The target is GlcG protein: MRVKPLFLAMITCCVLQTAAAEDSRPVVAHKAILTLDNAQRLLRAAQQTAQAKGWPCAVAIVDDGGWPILGARMDGAPVVAGVELAQGKARTSALFKRPSGDLENAVNGGRPAALSAGLVMMKGAQPIIVDGQVIGAIGVSADTPAHDDEIALAALATLSRQATQ

The starting design is an 81-residue minibinder: SNYDFNLVILLSEEEVERAVEKLRRRLPDEEVRLEREGNLASIYLNDDPEPLARMVRLDDGIIAAFFYDQDDLDGFRELVA

Backbone model:
Amino acid sequence: MRVKPLFLAMITCCVLQTAAAEDSRPVVAHKAILTLDNAQRLLRAAQQTAQAKGWPCAVAIVDDGGWPILGARMDGAPVVAGVELAQGKARTSALFKRPSGDLENAVNGGRPAALSAGLVMMKGAQPIIVDGQVIGAIGVSADTPAHDDEIALAALATLSRQATQ
Amino acid sequence: SNYDFNLVILLSEEEVERAVEKLRRRLPDEEVRLEREGNLASIYLNDDPEPLARMVRLDDGIIAAFFYDQDDLDGFRELVA
């Protein structure tokens, strides 16, 4: 069957125009962000856990780029540097999308060159995840690394329970 | 809001114990290690330095199990079903 040159040109033009229009449009990605409201809920949950346990602490909540959203130091937090440490742990967790303790384990397990990244590689931060994507992190500095992780995980569990209610 | 925070499963202590027991039965040639420190616990498989799951016991006795891989969460959910 012969296709007329004018008919083929019309169909090709429409298809090319449609394809060119779709090809010329920028592809815009979307991501979820950690809102201030959810960061405040997370901070309150962390502080309530810490208070109930008697582990006053510093808490930092950062976005997925490691930039601060919230930071707070409870009265009686034992480590003066705790605010800076909590922020650093949270930034590490956000940028590597893993608990900061995994990076501490890597350093202690024979990869001290990882310290050259200029990040705080200390246990006490956990990523905040929505639909499988890291949208931020929470970092905690109390008296011990185990208490830091417990506060962080308990706060995340509280936020997750609130989201399903 | 129709989204899932934190890849977390809320479990009873009995459900955790049953899931670990089922995992050991399904993987008889592998070592399933449950390591505890206070209210924290982690499940490791063999010599993997990264845990399959990290867990925290909450004040009401519910255990929150955290996963950083969706496939691990889905597999664990089947064990507790």
């Amino acid at each position: 069957m012969r296709v007329k040159p004018l008919f083929l040109a019309m169909i090709t033009c429409c298809v090319l125009q449609t394809a060119a229009a779709e090809d010329s449009r920028p592809v815009v990605a979307h991501k979820a962000i950690l809102t201030l409201d959810n960061a405040q809920r997370l901070l309150r949950a962390a502080q309530q856990t810490a208070q109930a346990k008697g582990w006053p602490c510093a808490v930092a909540i950062v976005d997925d780029g490691g930039w601060p959203i919230l930071g707070a130091r409870m009265d009686g937090a034992p480590v003066v540097a705790g605010v800076e440490l909590a922020q650093g742990k949270a930034r590490t967790s956000a940028l590597f999308k893993r608990p900061s303790g995994d990076l501490e384990n890597a350093v202690n397990g024979g990869r001290p060159a990882a310290l050259s990244a200029g990040l705080v590689m200390m246990k006490g931060a956990q990523p905040i995840i929505v639909d499988g994507q890291v949208i931020g992190a929470i970092g905690v500095s109390a008296d011990t690394p185990a208490h830091d992780d417990e506060i962080a995980l308990a706060a995340l569990a509280t936020l997750s329970r609130q989201a399903t209610q | 809001s129709n989204y899932d925070f934190n890849l977390v499963i809320l479990l009873s202590e009995e459900e955790v114990e049953r899931a670990v027991e089922k995992l050991r039965r399904r993987l008889p040639d592998e070592e399933v290690r449950l390591e505890r420190e206070g209210n924290l616990a982690s499940i490791y498989l063999n010599d993997d330095p990264e845990p399959l799951a990290r867990m925290v016991r909450l004040d009401d006795g519910i255990i929150a199990a955290f996963f950083y891989d969706q496939d691990d969460l889905d597999g664990f959910r089947e064990l507790v079903a």

The site combines a target strand around I129 and V130 with a helix presenting L153, L156 and A157. Charged target residues, including K53, R98, D102 and R161, border this largely hydrophobic surface. All structures and binding effects described here are computed, not measured. Each design makes a few swaps in the incumbent, the best binder so far.

Problem: Binder Y3 rests on target V130, F5 nestles among I128, V130 and L159, and I62 grazes R161. What do Y3F, F5Y and I62V do together?

Solution: They are predicted to impair binding greatly, and the binder cannot be placed reliably. A new hydroxyl may suit F5's greasy surroundings poorly, but that swap is not tested alone.

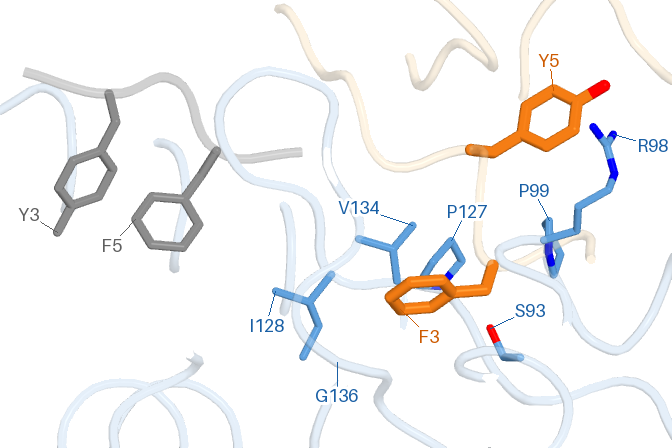
F5Y and Y3F are overlaid on the earlier pose near target R98, P99 and I128, with old side chains gray, new ones orange and target residues blue. These views use one predicted model apiece and draw its polar contacts as dashes; the text follows the consensus of the predictions, so the two can differ.

Problem: Neither N2, in the binder's opening loop, nor V80, in its second helix, keeps steady contact with the target. Do N2S and V80I matter?

Solution: This design comes out ahead in the prediction and becomes the incumbent, carrying both swaps forward. Neither new residue engages the target steadily, so contacts do not explain the gain.

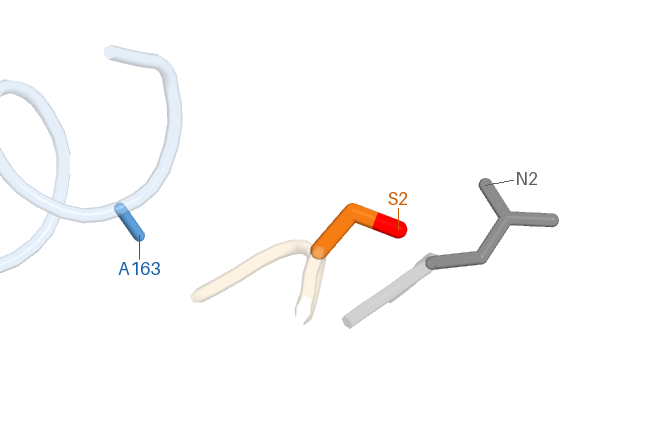
N2S is shown with target A163.

Problem: Binder Y3 leans on target V130, A64 brushes A157, and E13 has no regular partner. How do Y3V, E13D and A64N fare?

Solution: They come out far behind in the prediction. V3 still meets V130 and N64 presses against A157, while binder L10 loses R161. Valine may cover too little surface, or asparagine may be too polar beside a methyl group.

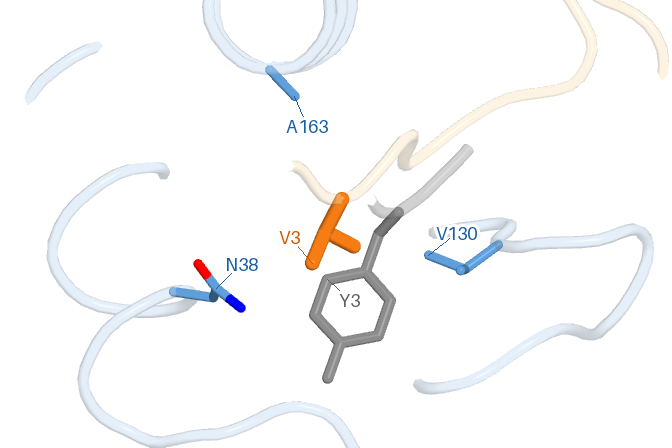
Y3V is shown with target N38, V130 and A163.

Problem: Binder Y68 lies against target P99, P127 and I129 and hydrogen-bonds to Q126. F67 skims I129, and Y3 meets V130. What follows from Y3L, F67V and Y68R?

Solution: Predicted binding suffers badly, with no dependable placement. Three aromatic rings disappear at once, and flexible, charged arginine is plausibly a poor substitute for a flat ring against prolines.

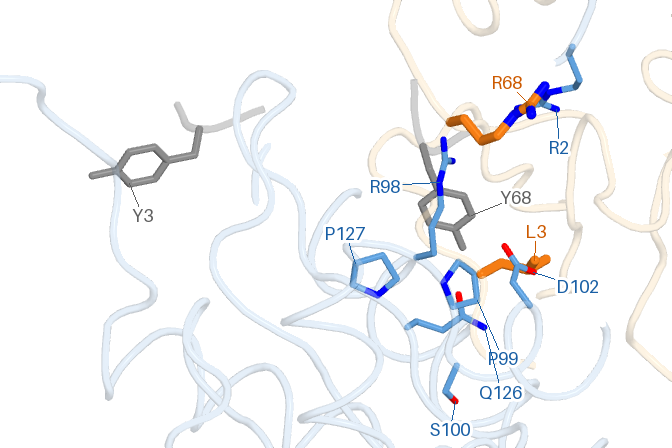
Y68R and Y3L are overlaid on the earlier pose near target P99, Q126 and P127.

Problem: What if Y3V and A64N, at the contacts with target V130 and A157, come without E13D?

Solution: The pair also lands far behind in the prediction, this time without a trustworthy bound arrangement. The damage therefore does not require E13D, though either remaining swap could be responsible.

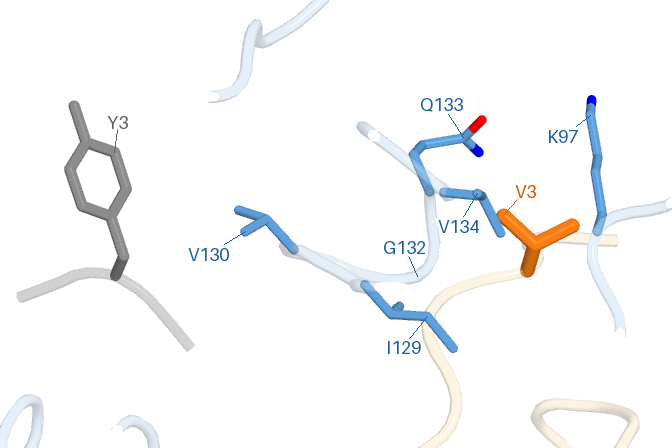
Y3V is overlaid on the earlier pose near target I129, V130 and V134.

Problem: Binder S2 and L45 lack steady target contacts, while Y3 covers target V130. How about S2N, Y3D and L45I?

Solution: These swaps are predicted to impair binding severely, leaving the binder's position uncertain. Aspartate probably pays a price for bringing charge to a hydrophobic contact.

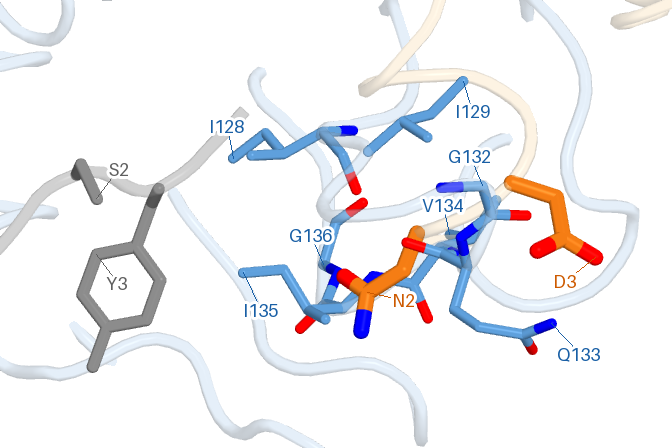
Y3D and S2N are overlaid on the earlier pose near target I128, I129 and V134.

Problem: Binder N6 hydrogen-bonds to the backbone of target I129 through both its backbone and its side chain. Binder R54 touches P99 and forms a salt bridge with D102. What happens with N6I and R54Y?

Solution: The design falls far behind in the prediction, and the binder shifts. I6 keeps only the backbone bond, Y54 trades the salt bridge for a hydrogen bond, and binder F5 loses its backbone bond to target S160. Weaker polar anchoring is a likely cause.

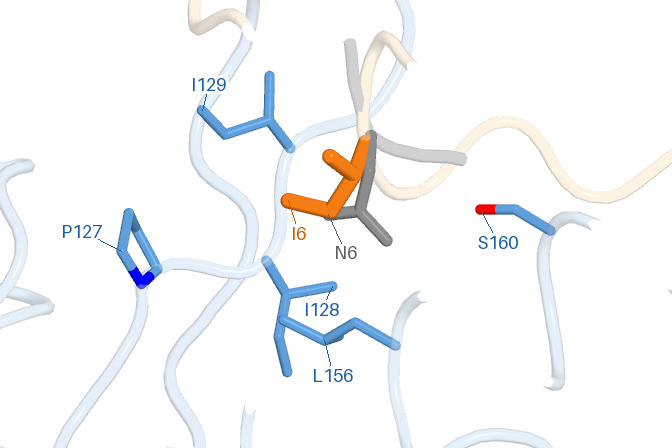
N6I is shown with target I129, L156 and S160.

Problem: Binder N6 holds target I129, E37 rests against A146, and N39 hydrogen-bonds to E150. Where do N6W, E37G and N39H lead?

Solution: They lead to much poorer predicted binding and no reliable complex. Tryptophan may be unable to reproduce asparagine's bond to the target strand, and glycine leaves no side chain for A146.

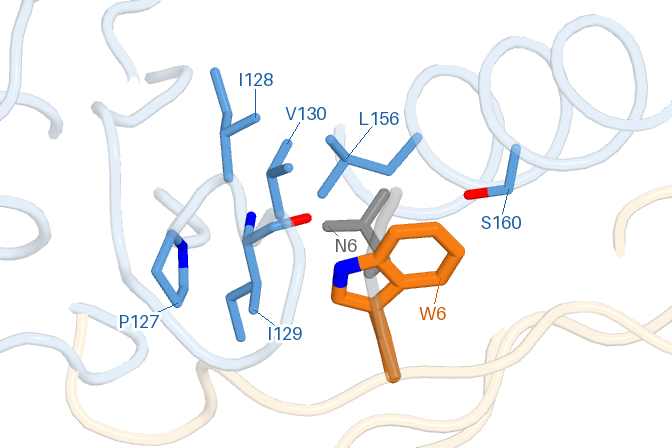
N6W is overlaid on the earlier pose near target I128, I129 and L156.

Problem: Binder S2 has no steady partner, whereas N6 bonds to target I129 and touches L156. What does pairing S2F with N6I do?

Solution: It is predicted to impair binding sharply. F2 reaches target N38 and A163, and binder L7 gains I129. However, the side-chain bond to I129 disappears, as do Y3's contact with V130, F5's bond to S160 and R54's contact with P99. Added hydrophobic contact apparently cannot make up for these losses.

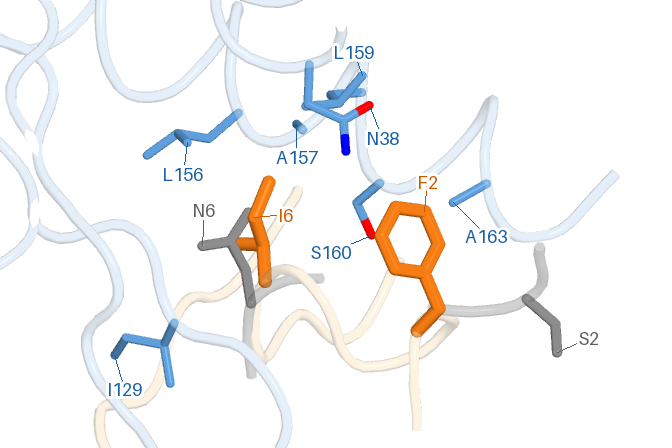
N6I and S2F are shown with target N38, I129 and A163.

Problem: Binder F66 sits on target L153, L156 and A157, N39 bonds to E150, and I62 just reaches R161. How does the site take N39Y, I62W and F66Y?

Solution: The design trails far behind in the prediction, with no convincing placement. All three side chains grow, so crowding is possible, as is an unsatisfied hydroxyl against the hydrophobic helix face.

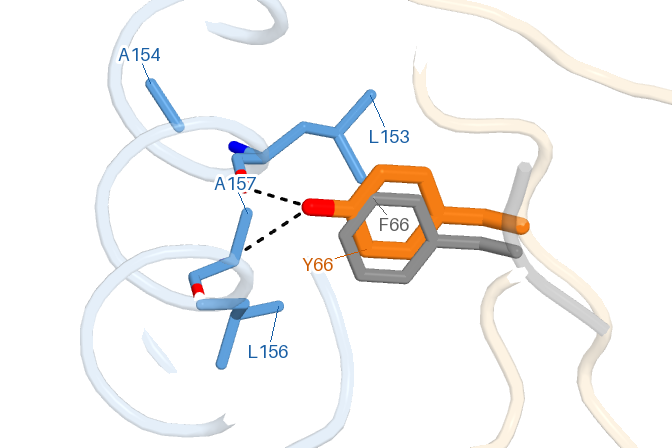
F66Y is shown with target L153, L156 and A157.

Problem: Binder D4 pairs backbones with target D131, L10 touches R161, and L58 fits against A154 and A157. What comes of D4P, L10E and L58W?

Solution: Modelled binding deteriorates greatly, and the bound arrangement is unresolved. Proline has no backbone NH and may distort the loop, while tryptophan may overfill the space beside two alanines.

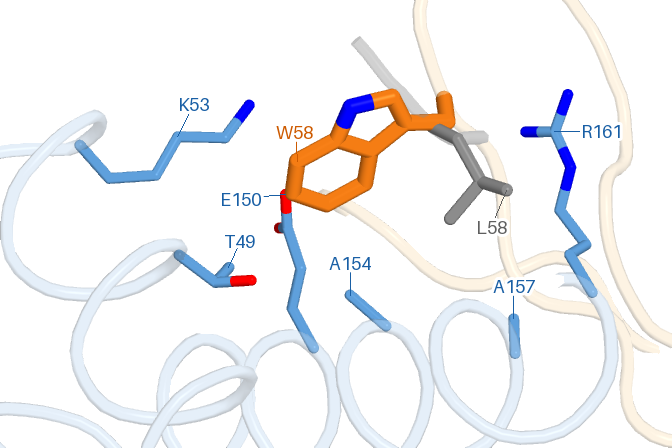
L58W is overlaid on the earlier pose near target K53, A154 and A157.

Problem: Binder F5 contacts target N38, I128, V130, L159 and S160. F66 covers the helix around L156, and L52 has no steady partner. What is the effect of F5V, L52I and F66L?

Solution: Together they come out far behind in the prediction. L66 keeps the same neighbors, but V5 lies against only V130 and L159, retaining the backbone bond to S160. Although binder N6 and V56 gain contacts, the smaller side chains probably fill the interface less completely.

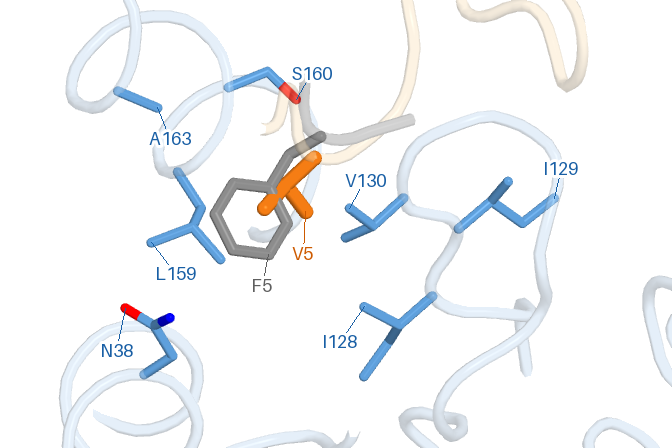
F5V is shown with target I128, V130 and L159.

Problem: Binder L40 lies against target A146, D149 and E150, D60 forms a salt bridge with R161, and D71 touches target F7. What changes with L40M, D60E and D71H?

Solution: Predicted binding drops steeply. M40 loses A146, E60 only grazes R161, and H71 has no steady contact. Binder D59 also loses its salt bridge to target K53, suggesting that this acidic loop needs precise geometry as well as charge.

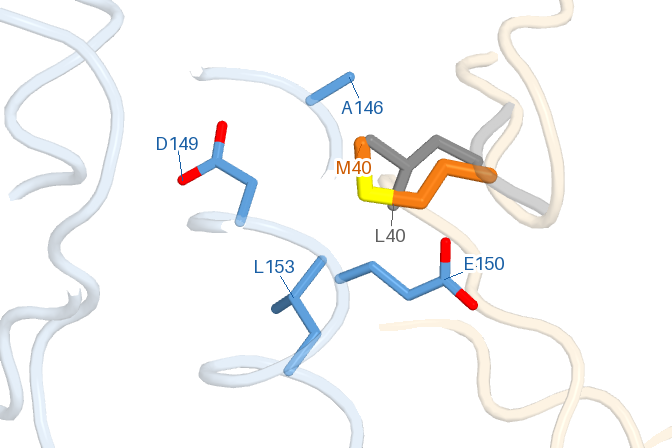
L40M is shown with target A146, D149 and E150.

Problem: Binder N6 bonds to target I129, E50 sits near the similarly charged D102, and V56 touches E150 and L153. How do N6L, E50R and V56Y compare with the incumbent?

Solution: They are predicted to impair binding heavily, and no reliable placement emerges. Any relief of charge repulsion may be outweighed by losing N6's amide or crowding the helix with tyrosine.

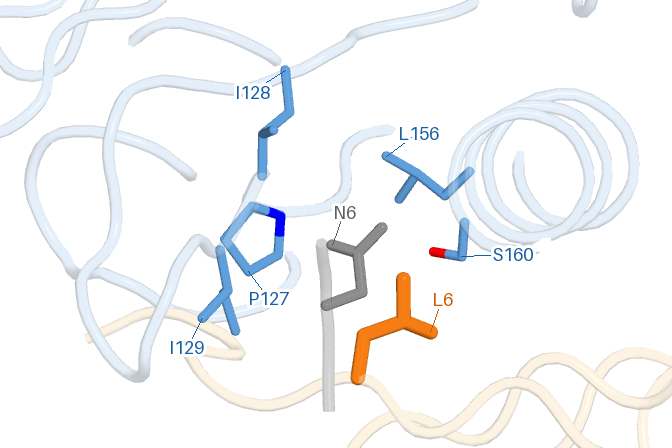
N6L is overlaid on the earlier pose near target I129, L156 and S160.

Problem: Binder loop residue P49 brushes target N105, while nearby P51 and helical E13 make no steady contact. What do E13D, P49G and P51S bring?

Solution: They are predicted to improve binding, and all three enter the incumbent. G49's backbone hydrogen-bonds to N105, while S51 bonds to R98 and D102 through its backbone and to D102 through its hydroxyl. Binder Y44 also gains a bond to N105, and E50 no longer sits close to D102, though Y68 loses I129. Removing the prolines plausibly lets the loop settle against this polar patch, but no swap is isolated.

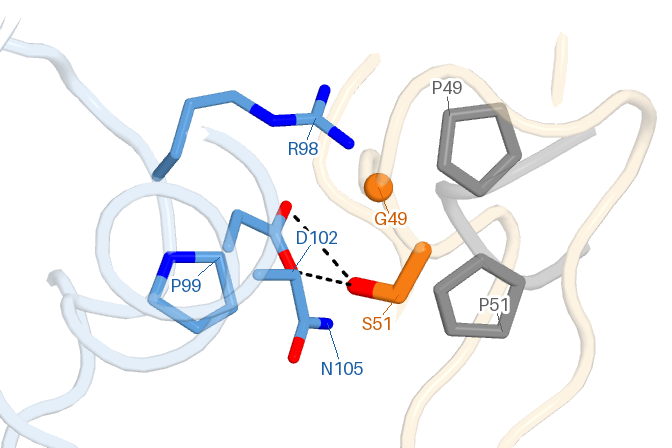
P51S and P49G are shown with target R98, D102 and N105.

The best design carries N2S, E13D, P49G, P51S and V80I, and comes out far ahead of the start in the prediction: SSYDFNLVILLSDEEVERAVEKLRRRLPDEEVRLEREGNLASIYLNDDGESLARMVRLDDGIIAAFFYDQDDLDGFRELIA

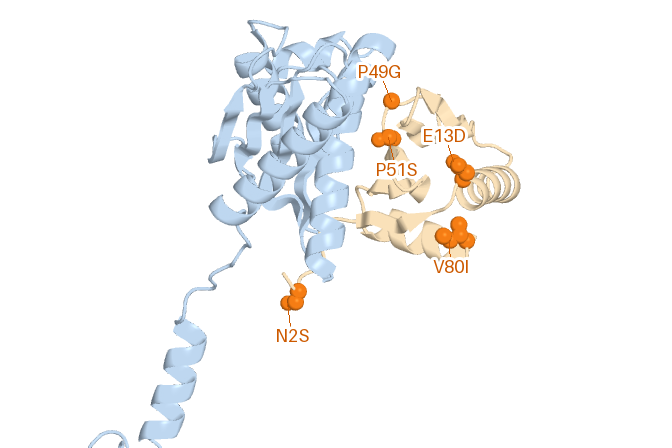
The final complex shows the target in pale blue, the binder in pale orange and the changed side chains as orange spheres.

Against GlcG, the predictions favor a hydrophobic center held in place by polar contacts. Along the target strand, that means aromatic binder residues Y3 and F5 over V130, a backbone at position 4 that can pair with D131, and asparagine at position 6 bonding to I129. Along the target helix, they favor keeping binder L40, V56, L58 and F66 nonpolar and at their present sizes. Binder Y68 supplies a ring for target P99 and P127 and a hydroxyl for Q126.

At the rim, the favored binder sets R54 against target D102, D59 against K53 and D60 against R161. Its loop, with glycine at 49 and serine at 51, offers hydrogen bonds to target R98, D102 and N105.

The predictions argue against shrinking the interface aromatics, replacing N6 with a hydrophobic residue, or adding bulk or polarity against the helix's nonpolar face. Because every design changes several residues, these preferences are inferences from groups of swaps.